Interviewer: What is the target, and where does the binder sit?

Designer: It is a DUF1934 domain-containing protein from a Clostridiaceae bacterium. An 87-residue helical minibinder lies against its strands and adjoining loops. Every outcome here is a prediction, drawn from computed structures of the two proteins together.

Interviewer: The target sequence is: MPHDLDRDAVIYLTHRQWEGKRELDSLQLTTQGKLSYEQGEDVWRVSYKESDVTGLNDTLTSVSLYPDGRVRISREGQIRQELDFIKGEQLIEQRETPFGRMKFSIFTHEVDGKLNEAGGDLSLGYVLSFNDRHTYSANVQFHITPRGFIPEEPDNRPEI

The starting binder is: PDIEEILEFLLELYALFQYVEKGAAVFLAKYLNEEEVEELFERAREEFEEAEEEFEEGEVSEEELNLRKMLFRLAEAVKKVAEEEKN

Computed backbone of the complex, before any changes:
């Protein structure tokens, strides 16, 4: 593996949400951030400031791809959040809210990610549920293109 | 309910929807009853308007103003979705 990397990147985010078969939202967003690699832990990381995507100031989002295929989304700043996406696993949390007790859960049914010096793709599929009733399916895809990266000369493909 | 608790709830819920306003707004429009939607909107509006005045007086940062603006925008979206689903 090469040494540590930290490079400017363009991040294409595609987000889709459904309630049952009804599509609620289908967004494609582009922002600028960083692509990094930490050799010691063999972790690829994509980071961007949320004010460029959601309008929140001073919140940094980091998406980490671990060698076992786990993906973590971390947020720091005006909110602190850490979500782990592991295929086939469910996260459950309960809390008191101003409007009553709320239970929510995230069940992850798809985690697929490949990142290298040339960037790559991350894909998450999950179901978000509230009080075991209000369920929302989500698909989130990241496409990462590093800036200023000069790839090795591409292979000339043989004629078809 | 305490306004700080409401704002914290909105922000945390918004983050669960990956800061996609429409998803959070659709959920909130179904989770909250009509009276709660109106209260949320009025409280968020009041907080934003107060922040505007305090910002003009130099008493709050631009970051605090922008946070209240974003939460007011979310509350507006909730109210809009709730009205659309009644019709």
């Amino acid at each position: 593996m090469p040494h540590d990397l930290d490079r400017d990147a363009v991040i294409y985010l595609t987000h889709r949400q459904w309630e049952g078969k009804r599509e609620l939202d289908s967004l494609q967003l582009t922002t600028q951030g960083k692509l990094s690699y930490e050799q010691g832990e063999d972790v690829w990381r994509v980071s961007y400031k949320e004010s460029d995507v959601t309008g929140l100031n001073d919140t940094l989002t980091s998406v980490s791809l671990y060698p076992d295929g786990r993906v973590r989304i971390s947020r720091e700043g005006q909110i602190r959040q850490e979500l782990d996406f592991i295929k086939g696993e469910q996260l459950i949390e309960q809390r008191e809210t101003p409007f009553g007790r709320m239970k929510f859960s995230i069940f992850t049914h798809e985690v697929d990610g490949k990142l290298n010096e040339a960037g790559g793709d991350l894909s998450l599929g999950y179901v978000l549920s509230f009080n075991d009733r209000h369920t929302y399916s989500a698909n989130v895809q990241f496409h990462i293109t590093p800036r200023g990266f000069i790839p090795e000369e591409p292979d000339n493909r043989p004629e078809i | 309910p305490d306004i700080e608790e409401i704002l914290e709830f909105l922000l945390e819920l918004y983050a669960l929807f990956q800061y996609v306003e429409k998803g959070a707004a659709v959920f909130l429009a179904k989770y909250l009853n009509e009276e709660e939607v109106e209260e949320l909107f009025e409280r968020a509006r009041e907080e934003f308007e107060e922040a505007e005045e305090e910002f003009e007086e130099g008493e709050v940062s631009e970051e605090e103003l922008n946070l209240r603006k974003m939460l007011f925008r979310l509350a507006e979206a909730v109210k809009k979705v709730a009205e659309e689903e009644k019709n």

What happens with F17Q and Y19V in the binder?

Designer: F17, on helix 1, rests against target L128, F130 and Y136, while Y19, in the following loop, meets target E50, T54, L56 and R75. The mutant scores far below the starting design and has no reliable placement. Losing both rings probably removes too much packing.

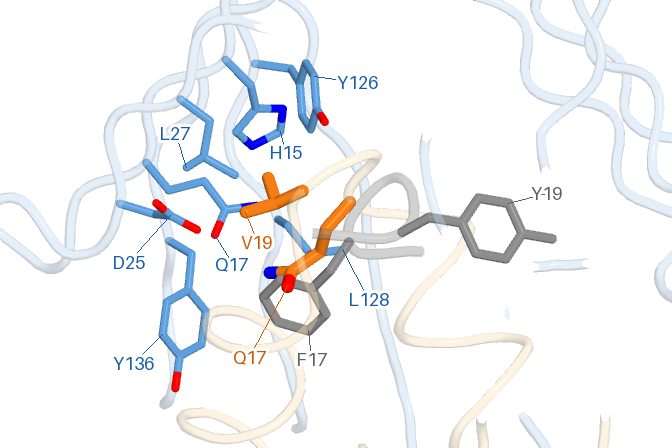
F17Q and Y19V, overlaid on the earlier pose near target H15, L128 and Y136, with old side chains gray, new ones orange and target residues blue. Throughout, dashed lines are the polar contacts of just the one model drawn; the text counts only contacts that most of the models share.

Interviewer: How about F9K with F17I?

Designer: F9, on helix 1, touches target T97, P98, F99 and M102, and F17 covers the patch around target F130. Predicted affinity decreases sharply from the start. The pose is uncertain, but lysine brings charge to a largely nonpolar surface and isoleucine lacks a flat ring, so either could contribute.

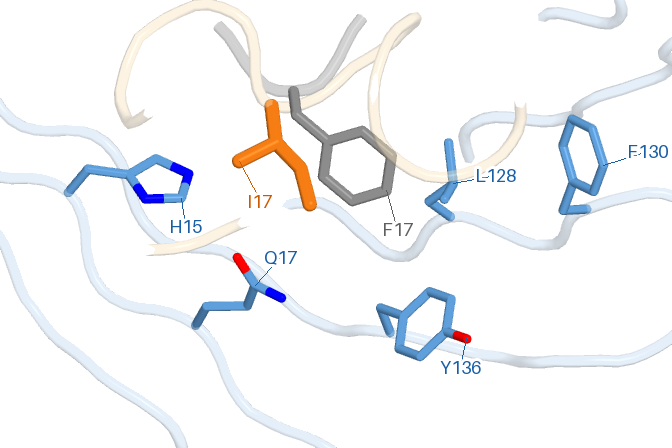
F17I beside target L128, F130 and Y136.

Interviewer: And E12A with K22P?

Designer: Binder E12 touches target I79 and forms a salt bridge with R95. K22, on helix 2, lies against target L24 and D25. This mutant comes out far behind in the prediction, without a dependable pose. Alanine cannot keep the salt bridge, and proline may distort the backbone.

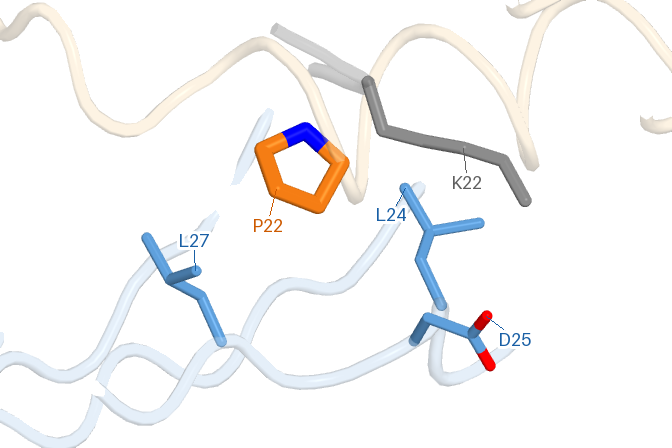
K22P near target L24, D25 and L27.

Interviewer: What do A15P and L16A do?

Designer: Binder A15 grazes target R75, I79 and Q81, while L16 sits against target F104 and F130. The modelled interaction gets much weaker, and no convincing arrangement emerges. Proline could disrupt helix 1, and alanine offers less hydrophobic surface than leucine.

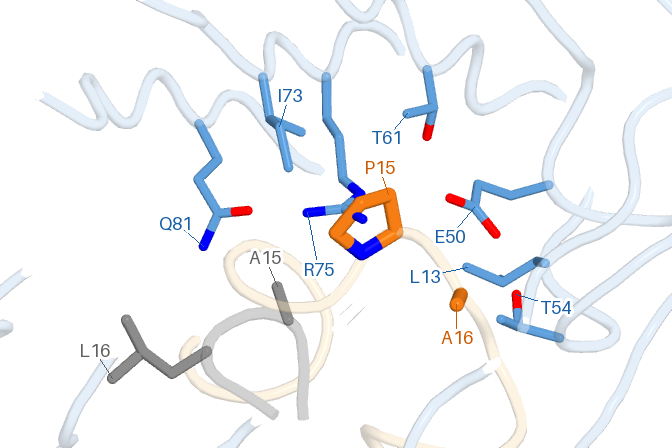
A15P and L16A, overlaid on the earlier pose near target I73, R75 and Q81.

Interviewer: What about F9L with L13D?

Designer: F9 lies on the target loop around P98, and binder L13 touches target F130. The mutant scores far below the start, with its placement unresolved. Burying a charged aspartate beside an aromatic ring is a plausible cost, though the replacements are not separated.

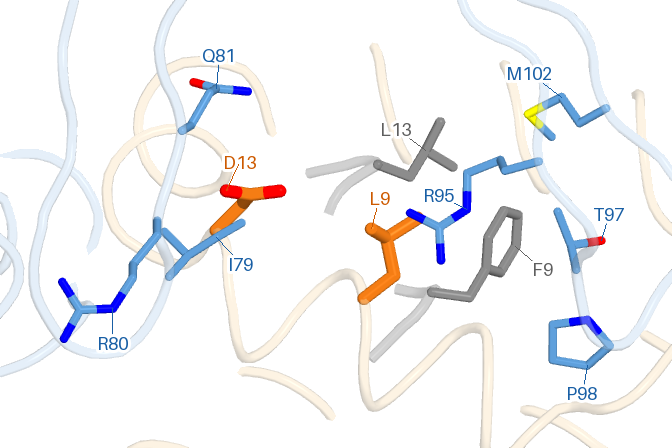
F9L and L13D, overlaid on the earlier pose near target R95, P98 and M102.

Interviewer: And L16R with F27W?

Designer: L16 contacts target F104 and F130. F27, on helix 2, meets target M102, F130, H134 and Y136. Predicted affinity decreases greatly, so the start remains the best design so far. With no trustworthy pose, I can only suggest that arginine's charge or tryptophan's bulk fits poorly.

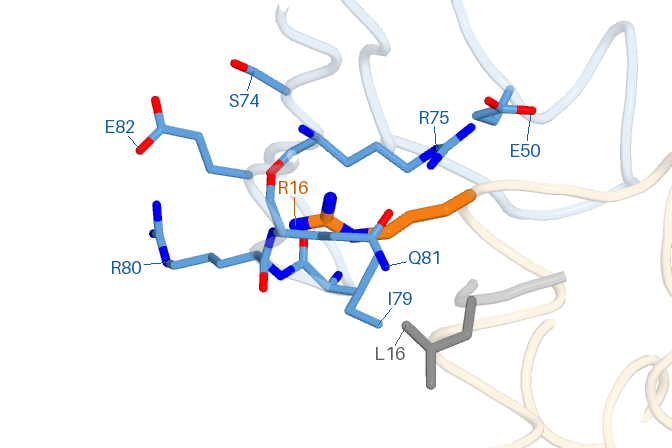
L16R, overlaid on the earlier pose near target R75, I79 and Q81.

Interviewer: What does A15G do alone?

Designer: The alanine only brushes target R75, I79 and Q81. The mutant comes out far ahead in the prediction, and A15G is carried forward. Glycine brushes the same residues, while binder P1, E5 and Y14 gain packing on target F99, P98 and L56 respectively, and F9 loses target M102. Removing the methyl group may let helix 1 settle closer, outweighing glycine's usual cost to a helix.

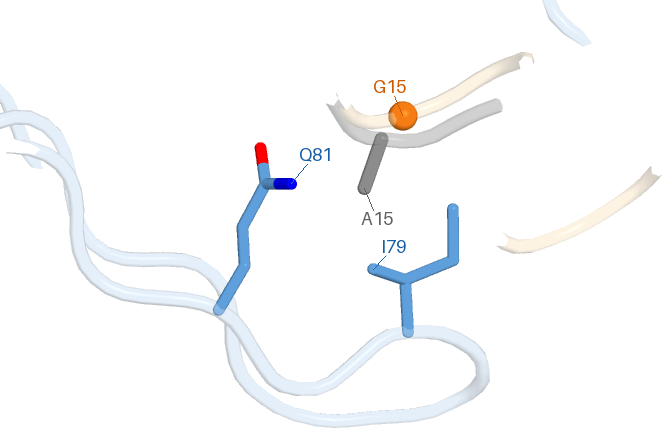
A15G beside target I79 and Q81.

Interviewer: How do Q18M and F27L fare on that background?

Designer: Binder loop residue Q18 touches target H15 and hydrogen-bonds to R75, while F27 lies across the patch around target H134. Predicted affinity increases, and both replacements stay. M18 nestles against target H15 and I73, with a backbone hydrogen bond to H15. L27 keeps target F130, H134 and Y136 but gives up M102. Flexible, nonpolar methionine may suit the surface near I73, although either replacement could supply the gain.

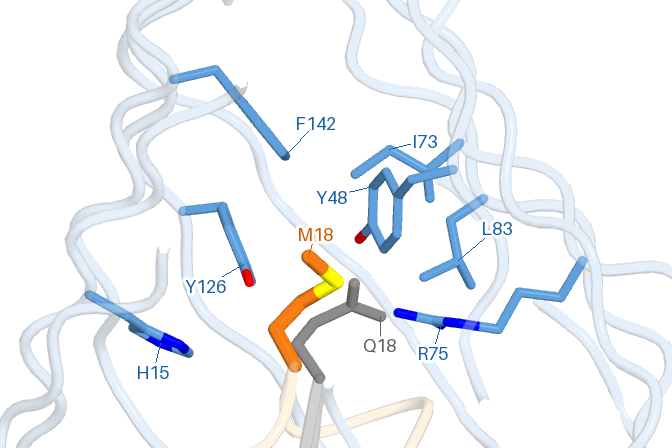
Q18M among target H15, I73, R75 and Y126.

Interviewer: What about F9R and E63L?

Designer: F9 now reaches target F104 as well as T97, P98, F99 and M102. E63, on helix 4, hydrogen-bonds to target S51. The mutant scores far below the best design so far and cannot be placed reliably. Arginine may be unwelcome on that nonpolar patch, and leucine's side chain cannot hydrogen-bond.

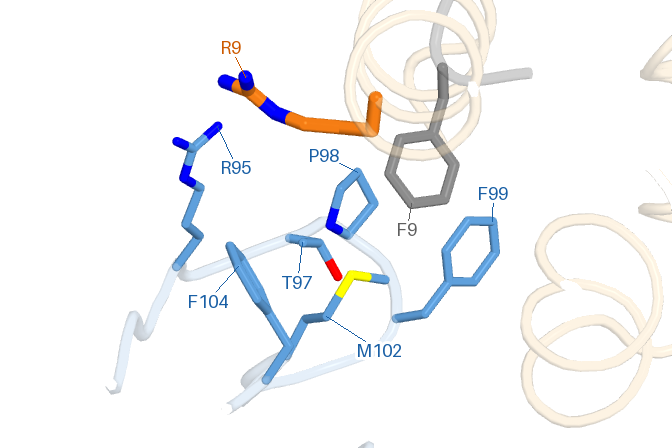
F9R near target P98, F99, M102 and F104.

Interviewer: And F17L by itself?

Designer: F17 contacts target Q17, L128, F130 and Y136. The modelled interaction gets weaker. Leucine makes a backbone hydrogen bond to target Q17 and retains the packing except on F130. That suggests the ring's reach matters, beyond simply being hydrophobic.

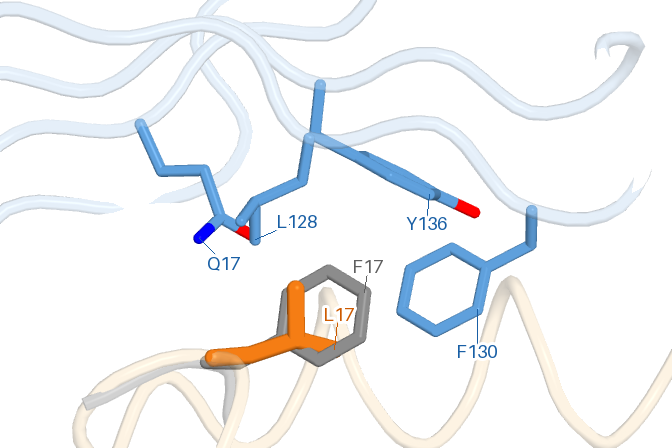
F17L beside target Q17, L128, F130 and Y136.

Interviewer: What comes of L67A?

Designer: L67, on helix 4, leans on target N57. Predicted affinity is essentially unchanged, and the replacement is not kept. Alanine only skims target G55 and N57, and binder L11 and E63 lose some contacts. The leucine apparently contributes little against this polar loop residue.

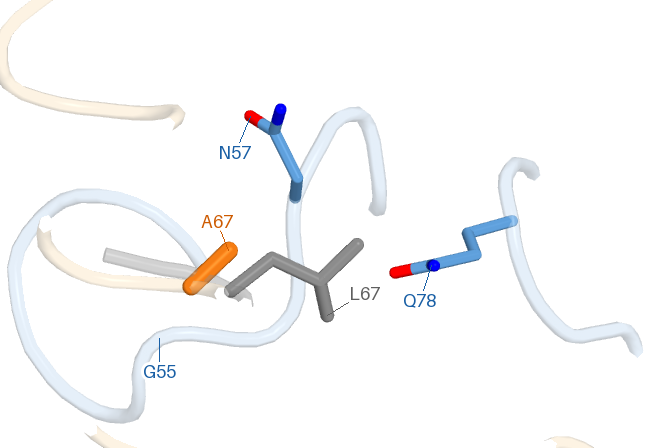
L67A near target G55, N57 and Q78.

Interviewer: How about L11P with E12G?

Designer: Binder L11 touches target L56, Q78 and I79, and E12 here has a backbone hydrogen bond to target Q81. The mutant comes out behind in the prediction. P11 scarcely reaches target I79, G12 scarcely reaches Q81, and binder L16 loses target L83. Both new residues tend to destabilize helices, which may compound the lost contacts.

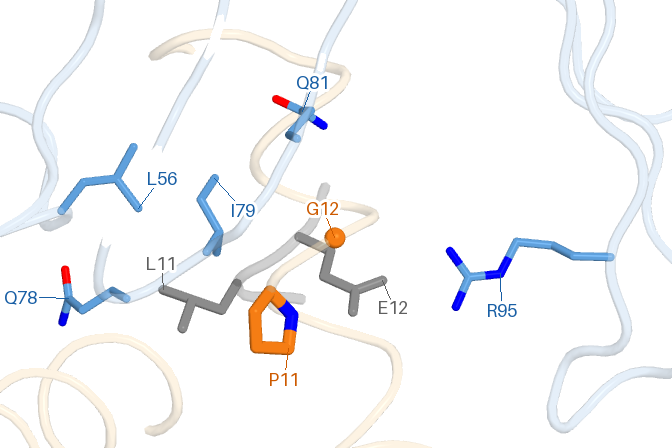
L11P and E12G near target L56, I79 and Q81.

Interviewer: And Y14F with K22Y?

Designer: Binder Y14 rests on target T54 and L56 and hydrogen-bonds to the T54 backbone. K22 touches target L24. Predicted affinity decreases steeply. F14 keeps only target L56, while Y22 lies against target L24 and D25, and binder L11 and E12 lose contacts. The missing hydroxyl may loosen helix 1, but K22Y could also be responsible.

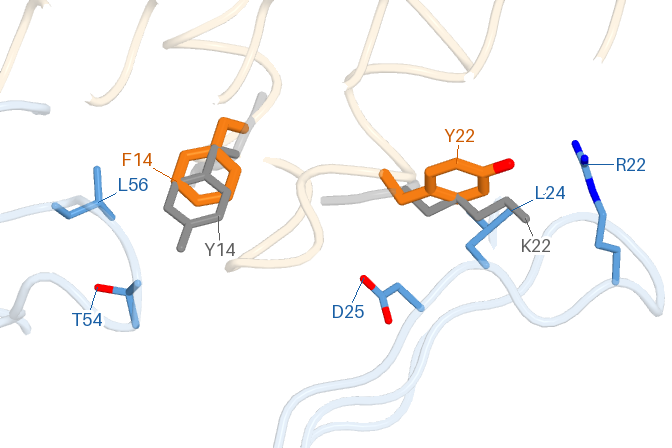
Y14F and K22Y near target L24, D25, T54 and L56.

Interviewer: What happens with L16W and V20S?

Designer: L16 now meets target Q81, L83 and F104, and V20, in the binder loop, meets target H15, Q17 and L27. The modelled interaction gets stronger, so both join the best design so far. W16 spans target L83, E93, F104 and I106, while S20 touches target Q17 and hydrogen-bonds to D25. The larger ring may fill a mostly hydrophobic space, and serine may suit its polar neighbours. Their separate shares are unknown.

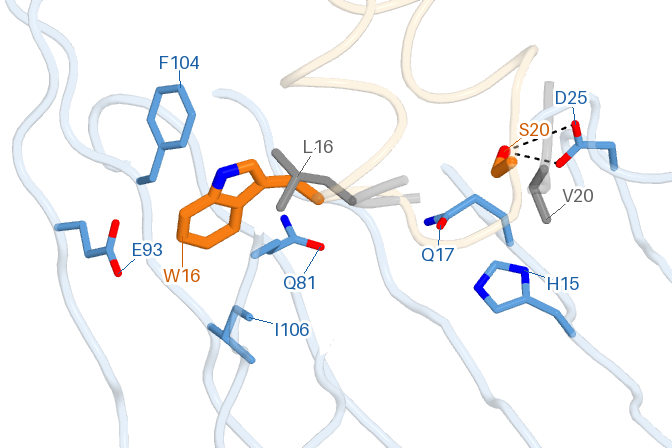
L16W and V20S among target Q17, D25, E93, F104 and I106.

Interviewer: And F9L with Y31F?

Designer: F9 covers target T97, P98, F99, M102 and F104. Y31, on helix 2, touches target F99, M102 and H134. The mutant scores about level with the best design so far and is not adopted. L9 keeps target T97 and F99, and F31 keeps F99 and M102. New packing elsewhere, including binder L13 on target F130, may compensate. This tolerance points toward L13D as the likelier problem in the earlier F9L mutant.

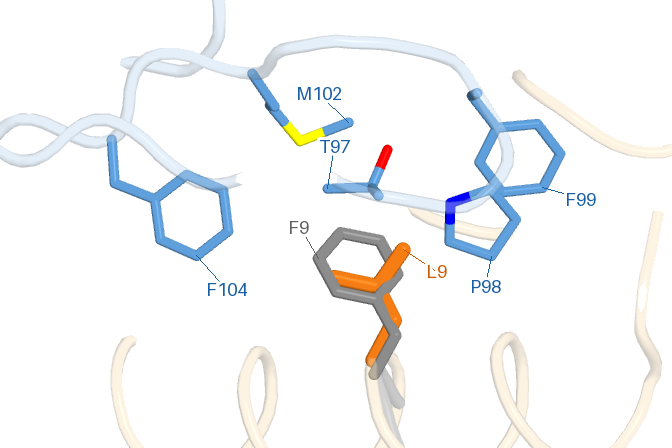
F9L beside target T97, P98, F99 and M102.

Interviewer: Which design is best overall?

Designer: The one carrying A15G, L16W, Q18M, V20S and F27L. It comes out far ahead of the start in the prediction, with a confidently modelled interface. Its sequence is: PDIEEILEFLLELYGWFMYSEKGAAVLLAKYLNEEEVEELFERAREEFEEAEEEFEEGEVSEEELNLRKMLFRLAEAVKKVAEEEKN

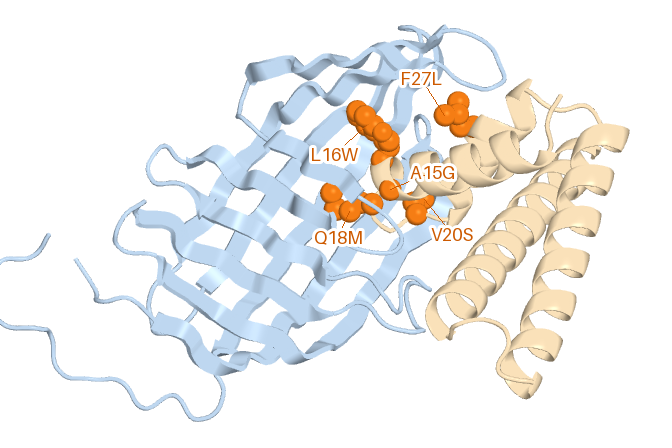
The final complex, with the target pale blue, the binder pale orange and side chains that differ from the start as orange spheres.

Interviewer: What does this target want from a binder?

Designer: The predictions favor an interface centred on the end of helix 1 and the following loop. The clearest preferences, from single replacements, are tiny glycine at binder position 15, facing target R75 and Q81, and aromatic phenylalanine at 17, reaching target F130.

Paired replacements give less certain support for tryptophan at 16 and methionine at 18 against hydrophobic strand residues, serine at 20 beside target D25, and tyrosines at 14 and 19, which both pack and hydrogen-bond. Nonpolar side chains appear to suit binder positions 9 and 27, where leucine can serve, while 67 tolerates trimming.

The predictions argue against charge at binder positions 9, 13 and 16, proline in the contacting helices, and removing the ring at 17 or 19, though most of those warnings also rest on paired replacements.